The target is a bacterial response regulatory domain-containing protein.

Target sequence: MNVLIVDDALVIRKNLTKFFNNLGHKVLSEAKNGAEAVVLCKTINEKIDLITMDITMPEMDGIEATKLIKEILPDVNIIMITSHGQEELVSESLKVGAKNFVLKPITEEKLEHVIGTLYKEYAKEEDEELIDEA

Starting minibinder: LREEIRDELRRRLRAFREKQKRGGGDEENEEDLRQRLVSIAVKTIKDFIRNNGSSSSDDREIFREMLEIAPDVIQEELEEFRRRR

Structure prediction before any mutation:
Amino acid sequence: MNVLIVDDALVIRKNLTKFFNNLGHKVLSEAKNGAEAVVLCKTINEKIDLITMDITMPEMDGIEATKLIKEILPDVNIIMITSHGQEELVSESLKVGAKNFVLKPITEEKLEHVIGTLYKEYAKEEDEELIDEA
Amino acid sequence: LREEIRDELRRRLRAFREKQKRGGGDEENEEDLRQRLVSIAVKTIKDFIRNNGSSSSDDREIFREMLEIAPDVIQEELEEFRRRR
């Protein structure tokens, strides 16, 4: 998968890049905030399959960015990176198109699990829609 | 407001490209240039909101308009980068 990482902390971006590379995925680019992520989504020529979005950035641009990115790239999977106590922001993000979330601290194991869940749900939805048409 | 945003973005991105020219960065890959242009554009947007916005409603409208404009200006600069090869 081609991944875009959105987080303002260099250490977190480095850890996520390591985890994705170990899982066999390619990190295309990084963004330090939601606005950079939206602009990257409009300017990168390669297909973006997955975006990790850090919700701990308390600015409105994280949720607004999620909404705008799903308008630009309807098929992209957006996973929120969150901490305990941010349930309202997570709920709002899911309403605007985020697919799931991962609770900090982030581990390779947690990331692998969430990615695996996305693949199951994505394949299921496509098959169900095709069956319904028939 | 869109014209002011577009002109400011062009000015700031051009100023960065002039510095890049001095640094001899023409052979750098396009992705590194894209990331830097995006960072400058977003900083410009935030500065503009800080100077012109005063309510959360106004800030969101300015933010949305600038996010529609910034990709076009960035692509113009990337096209200039490609043309100079």
């Amino acid at each position: 998968m081609n991944v875009l990482i959105v987080d303002d902390a260099l250490v977190i971006r480095k850890n996520l890049t390591k985890f994705f590379n170990n899982l066999g995925h390619k990190v295309l680019s990084e963004a330090k905030n939601g606005a950079e992520a939206v602009v990257l989504c409009k300017t990168i020529n390669e297909k973006i399959d997955l975006i990790t979005m850090d919700i701990t950035m308390p600015e409105m641009d994280g949720i607004e960015a999620t909404k705008l990115i799903k308008e630009i790239l309807p098929d992209v999977n957006i996973i929120m990176i969150t901490s305990h106590g941010q349930e309202e922001l997570v709920s709002e993000s899911l309403k605007v198109g985020a697919k799931n979330f991962v609770l900090k601290p982030i581990t390779e194991e947690k990331l692998e699990h969430v990615i695996g869940t996305l693949y199951k749900e994505y394949a299921k939805e496509e098959d169900e829609e095709l069956i319904d048409e028939a | 407001l869109r014209e002011e945003i577009r002109d400011e973005l062009r000015r700031r991105l051009r100023a960065f490209r002039e510095k890049q020219k001095r640094g001899g960065g023409d052979e750098e890959n396009e992705e590194d240039l894209r990331q830097r242009l995006v960072s400058i554009a977003v900083k410009t947007i935030k500065d503009f909101i800080r100077n012109n916005g005063s309510s959360s409603s106004d800030d969101r409208e300015i933010f949305r308009e600038m996010l529609e404009i910034a990709p076009d200006v960035i692509q113009e600069e990337l096209e200039e980068f490609r043309r100079r090869r």

All structures and binding outcomes described here were computed, not measured.

The first round combined V38Y, R64I and L67V. The binder's Val38 lay against the target's Glu36, Val39 and Leu40, and Leu67 against target Ala35 and Val38, while Arg64 grazed target Leu68 and Glu71. The result was a large predicted loss. No reliable binding pose emerged, perhaps because tyrosine crowded one patch while valine underfilled the other.

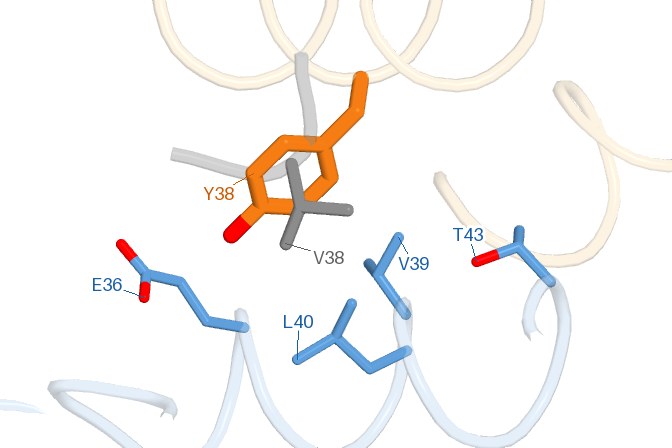
V38Y near target Glu36, Val39 and Leu40, with the old side chain gray, the new one orange and target residues blue. Dashes in these pictures mark polar contacts in a single prediction; the text goes by what most predictions agree on, which may be fewer bonds.

Next came V42A, R64K and I74V. Val42 rested on target Ala35 and Glu36, whereas Arg64 and Ile74 made only glancing contacts. This set was computed to be unfavorable. The binder could not be placed with confidence, and alanine may have left a gap over target Ala35.

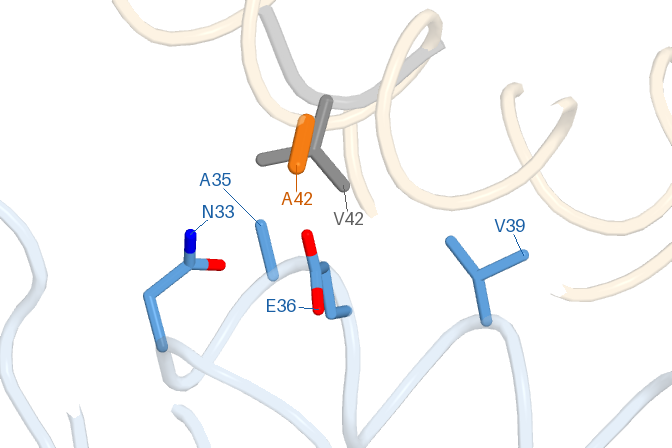
V42A beside target Ala35 and Glu36.

Round three tried E31Y, V38F and E68K. Glu31 skimmed target Leu28, Ser29 and Ile44, Glu68 brushed target Lys42, and Val38 covered the patch around target Leu40. The mutations were predicted to be severely damaging. Again an aromatic ring at position 38 accompanied an uncertain pose, suggesting limited room there.

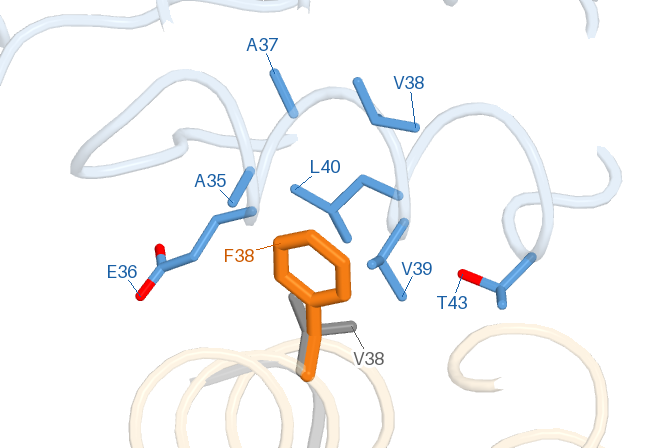
V38F, laid onto the starting pose, near target Glu36, Val39 and Leu40.

E31N, K46V and S56P altered the lightly engaged Glu31, the Lys46 salt bridge to target Glu59, and a loop serine without lasting contacts. A predicted gain made this variant the current lead. Asn31 hydrogen-bonded to target Glu46, Val46 packed against target Glu59, and new packing appeared at target Glu30 and Val39. Replacing an acid with an amide near a glutamate plausibly helped, though no mutation was tested alone.

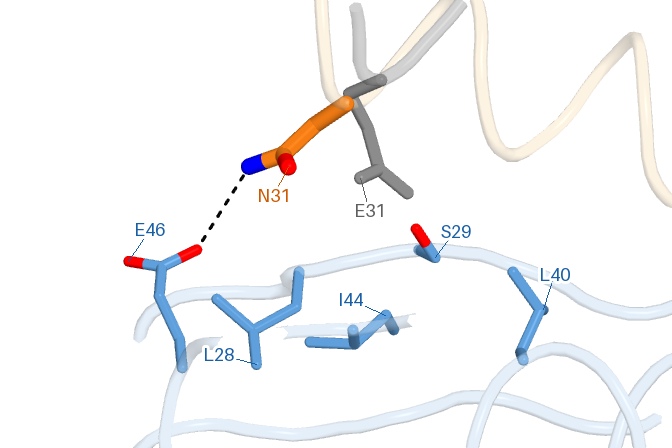
E31N among target Ser29, Ile44 and Glu46.

The current lead then received F63L, L67I and P71K in its third helix. Phe63 touched target Ala35, Glu59 and Met60, Leu67 shared that alanine, and Pro71 met target Val39 and Lys42. These changes were predicted to destabilize the complex greatly. No dependable pose remained; reshaped hydrophobic packing or repulsion from target Lys42 could have been responsible.

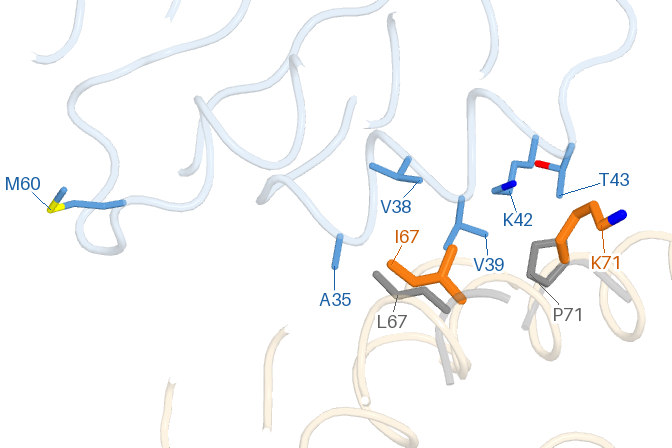
L67I and P71K facing target Ala35, Val39 and Lys42.

Round six introduced N31M, A70T and Q75N. Asn31 and Gln75 hydrogen-bonded to the target's Glu46 and Thr43 backbone, respectively, and Ala70 touched target Val39. The combination was expected to hurt. Met31 lay against target Ser29 and Ile44 and Thr70 kept alanine's contact, but both hydrogen bonds vanished, along with some packing elsewhere. The new nonpolar contact apparently did not compensate.

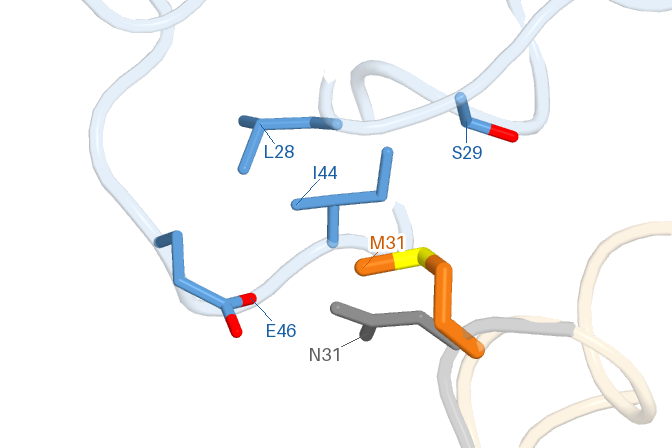
N31M near target Ser29, Ile44 and Glu46.

R34A, V38A and R64V followed. Arg34 spanned target Leu40, Thr43 and Ile44 and hydrogen-bonded to the threonine's backbone, Val38 occupied its usual patch, and Arg64 now paired with target Glu64. The set was predicted to be tolerated, with no real change, and was not kept. Ala38 still met target Val39 and Leu40, but Ala34 and Val64 scarcely reached the target, and Gln35 and Glu68 lost interactions. The contacts do not explain why this cost so little.

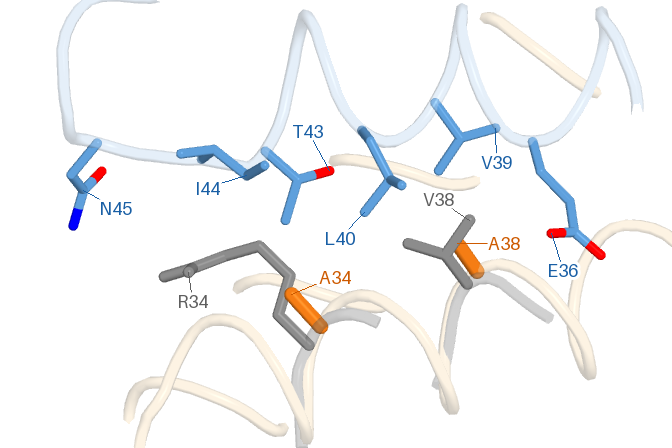
V38A and R34A over target Val39, Leu40 and Thr43.

In round eight, R34Y, P71L and Q75R replaced both residues that hydrogen-bonded to the target's Thr43 backbone, plus the proline against target Val39 and Lys42. They were computed to be highly unfavorable. Without a trustworthy pose, crowding by tyrosine or leucine is only a guess.

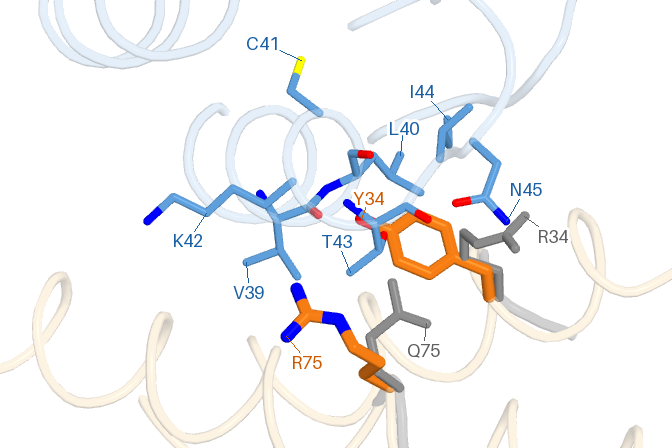
R34Y and Q75R, laid onto the current lead's pose, around target Lys42, Thr43 and Ile44.

Q35K, V38M and V46R all fell in the second helix, where Gln35 hydrogen-bonded to the target's Glu30 backbone, Val38 sat by target Leu40, and Val46 touched target Glu59. A heavy predicted loss followed, with no well-defined complex. Extra bulk at position 38 was again a suspect, as was removal of the glutamine.

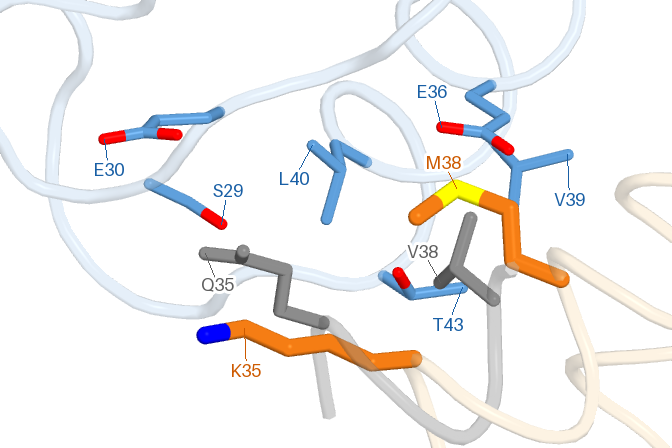
V38M and Q35K near target Glu30, Glu36 and Leu40.

Round ten applied R34P, V46M and R64V to residues contacting the target's Thr43 region, Glu59 and Glu64, respectively. It was expected to hurt badly, and the binder's placement became uncertain. Since Ala34 and Val64 had been tolerated together, helix distortion by proline seems likely, although methionine may have contributed.

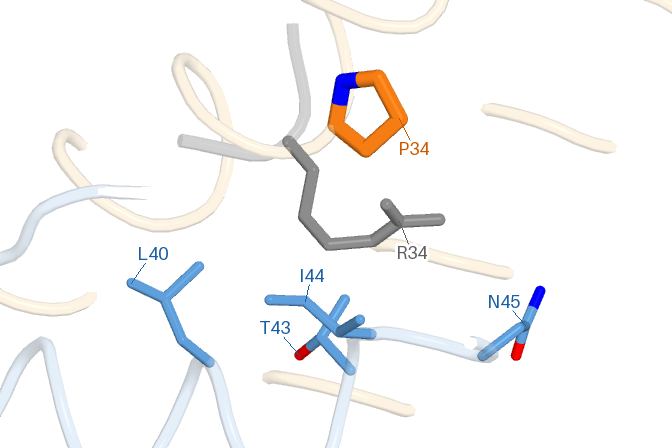
R34P beside target Leu40, Thr43 and Ile44.

V42E, R64V and E68D changed the valine on target Ala35 and Glu36, along with the salt-bridge partners of target Glu64 and Lys42. The complex was predicted to be strongly destabilized, and no convincing pose was found. A carboxylate at position 42 would probably be partly buried and repelled by target Glu36.

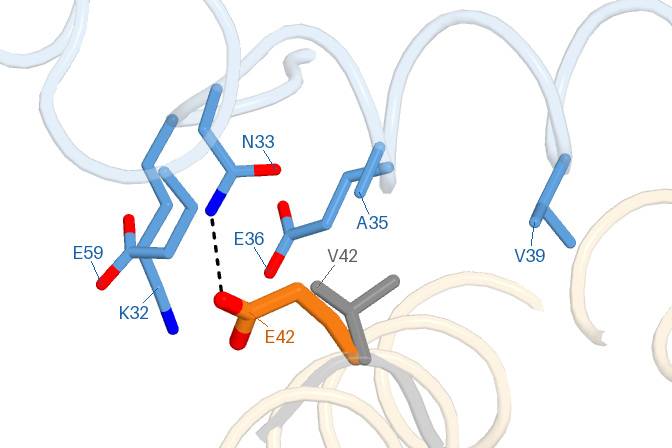
V42E near target Ala35, Glu36 and Glu59.

Round twelve brought S39R, R60M and P71A. Ser39 hydrogen-bonded to target Lys32 and Glu36, Arg60 had no stable partner, and Pro71 lay on target Val39 and Lys42. Predicted to be advantageous, all three joined the current lead. Arg39 packed against serine's former partners and formed a salt bridge with target Glu36, Met60 reached target Glu64, and Ala71 retained the lysine contact. Together these may have outweighed Arg39's closeness to the target's positive Arg13 and Lys32.

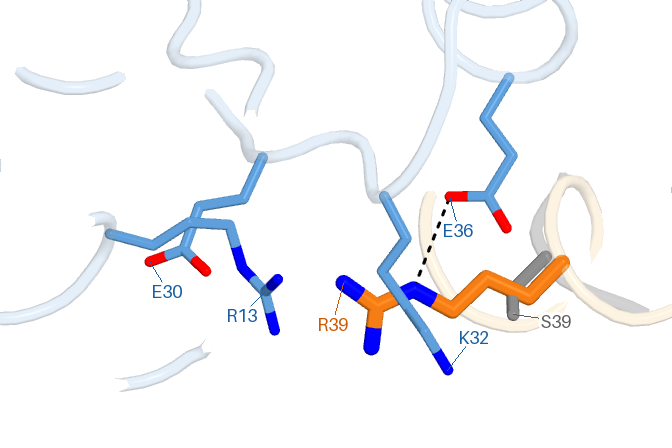
S39R among target Arg13, Lys32 and Glu36.

R64V, Q75R and R84E came next. By now Arg64 lay on target Leu68 and paired with target Glu71, Gln75 rested on target Thr43, and Arg84 made no persistent contact. The trio was computed to be favorable and was carried forward. Val64 kept the leucine contact, Arg75 hydrogen-bonded to the target's Lys42 backbone, and Glu84 stayed free. The new bond may have helped, and Q75R now looked a less likely cause of round eight's loss.

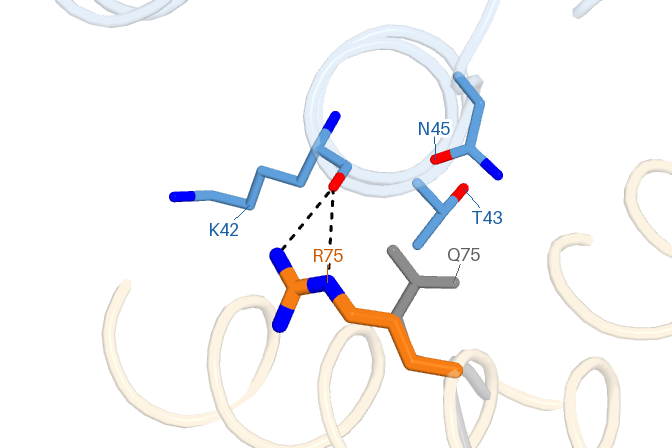
Q75R beside target Lys42, Thr43 and Asn45.

Round fourteen tested V64R, E68P and A71E. Val64 touched target Leu68, while Glu68 and Ala71 flanked target Lys42, the glutamate forming a salt bridge. The predicted loss was large, and the pose was unresolved. Proline probably disturbed the helix while removing that bridge, and glutamate may have been too big for position 71.

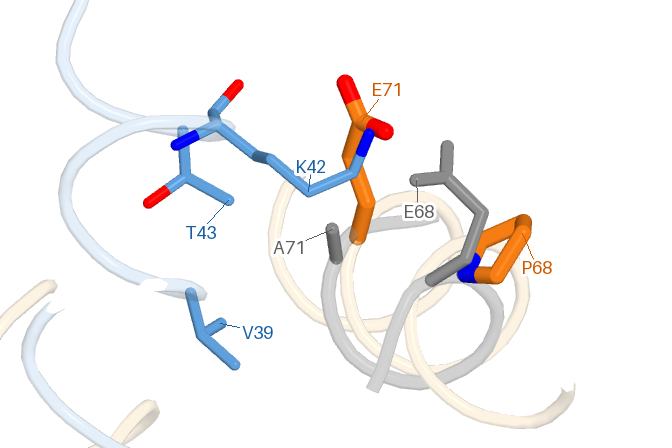
A71E and E68P near target Val39, Lys42 and Thr43.

With R39M, L67M and R82Q, the changes fell on the arginine paired with target Glu36, the leucine over target Ala35, Val38 and Val39, and an arginine grazing target Asn45. They were predicted to be damaging. Met39 preserved the packing but not the salt bridge, Met67 additionally reached target Met60, and Gln82 had no steady partner. Losing the charge pair may have cost more than the extra packing returned.

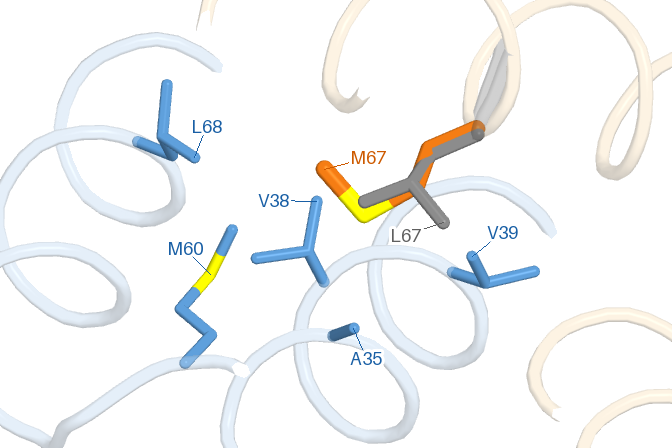
L67M over target Ala35, Val38, Val39 and Met60.

R39Y, F63N and L67F revisited Arg39 and Leu67 at those same contacts and added Phe63, which covered target Ala35 and Met60. This round was computed to be very unfavorable. Tyr39 hardly touched the target and Asn63 disengaged. Phe67 extended to target Lys42, Met60 and Leu68, but the binder's Met60, Val64 and Glu68 lost packing, as though the ring had propped the helix away.

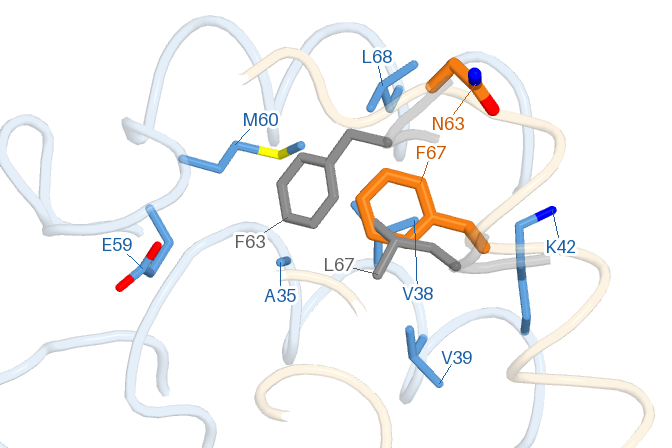
L67F and F63N facing target Ala35, Val38 and Met60.

Round seventeen combined V38I, R50L and R75M. Val38 contacted target Glu36, Val39 and Leu40, Arg50 formed a salt bridge with target Glu59, and Arg75 bonded to the target's Lys42 backbone. The mutations were expected to hurt substantially. Ile38 kept valine's partners and Met75 touched target Thr43, but Leu50 lost contact and Arg39's packing loosened. Removing the two arginines' polar interactions is a plausible cause, as is added bulk at position 38.

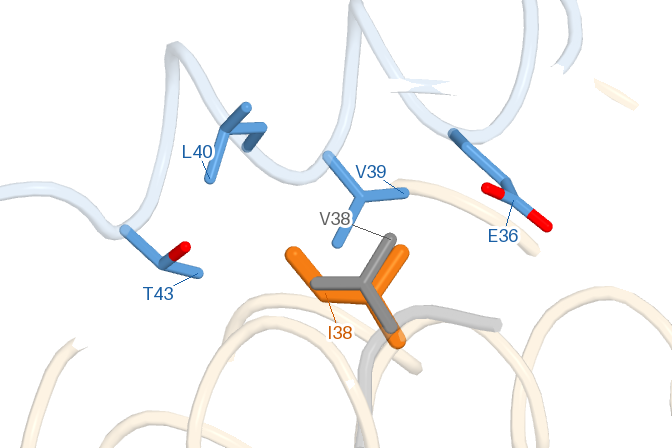
V38I against target Glu36, Val39 and Leu40.

The best design came from round thirteen and represented a large predicted gain over the start, with a confidently modelled interface. It carried E31N, S39R, K46V, S56P, R60M, R64V, P71A, Q75R and R84E.

Final sequence: LREEIRDELRRRLRAFREKQKRGGGDEENENDLRQRLVRIAVKTIVDFIRNNGSSPSDDMEIFVEMLEIAADVIREELEEFRRER

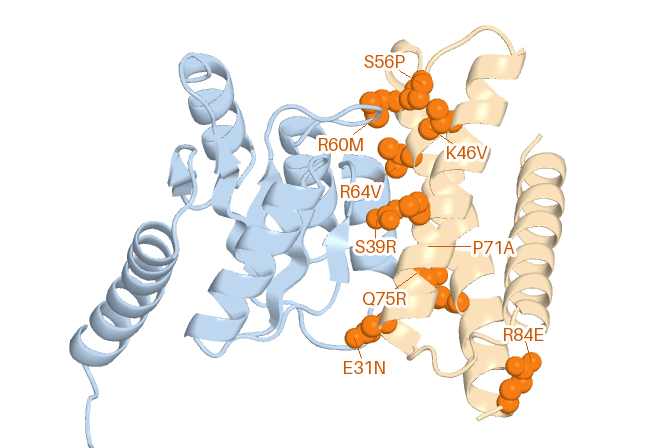
The final complex, with the target pale blue, the binder pale orange and side chains differing from the start as orange spheres.

The predictions favor two helices laying closely fitted nonpolar side chains over the target's Ala35, Val38, Val39, Leu40 and Met60. Because mutations came in groups, individual preferences remain inferences. On the binder, that core is Val38, Val42, Phe63 and Leu67, with a compact residue such as alanine at 71. Position 38 tolerated alanine, but every larger replacement there, and every change at 42, 63 or 67, accompanied a predicted loss.

Around the core, the predictions favor matched polar partners: Asn31 for target Glu46, Gln35 for target Ser29 and Glu30, Arg39 for target Glu36, Arg50 for target Glu59, and Glu68 and Arg75 for the side chain and backbone of target Lys42. The binder's Val46, Met60 and Val64 add peripheral packing, while Arg34 appeared dispensable despite its broad contacts. The predictions argue against bulk at 38 or 71, an acid at 42, new helical prolines at 34 or 68, and trading the polar interactions at 31, 39, 50 or 75 for hydrophobic side chains.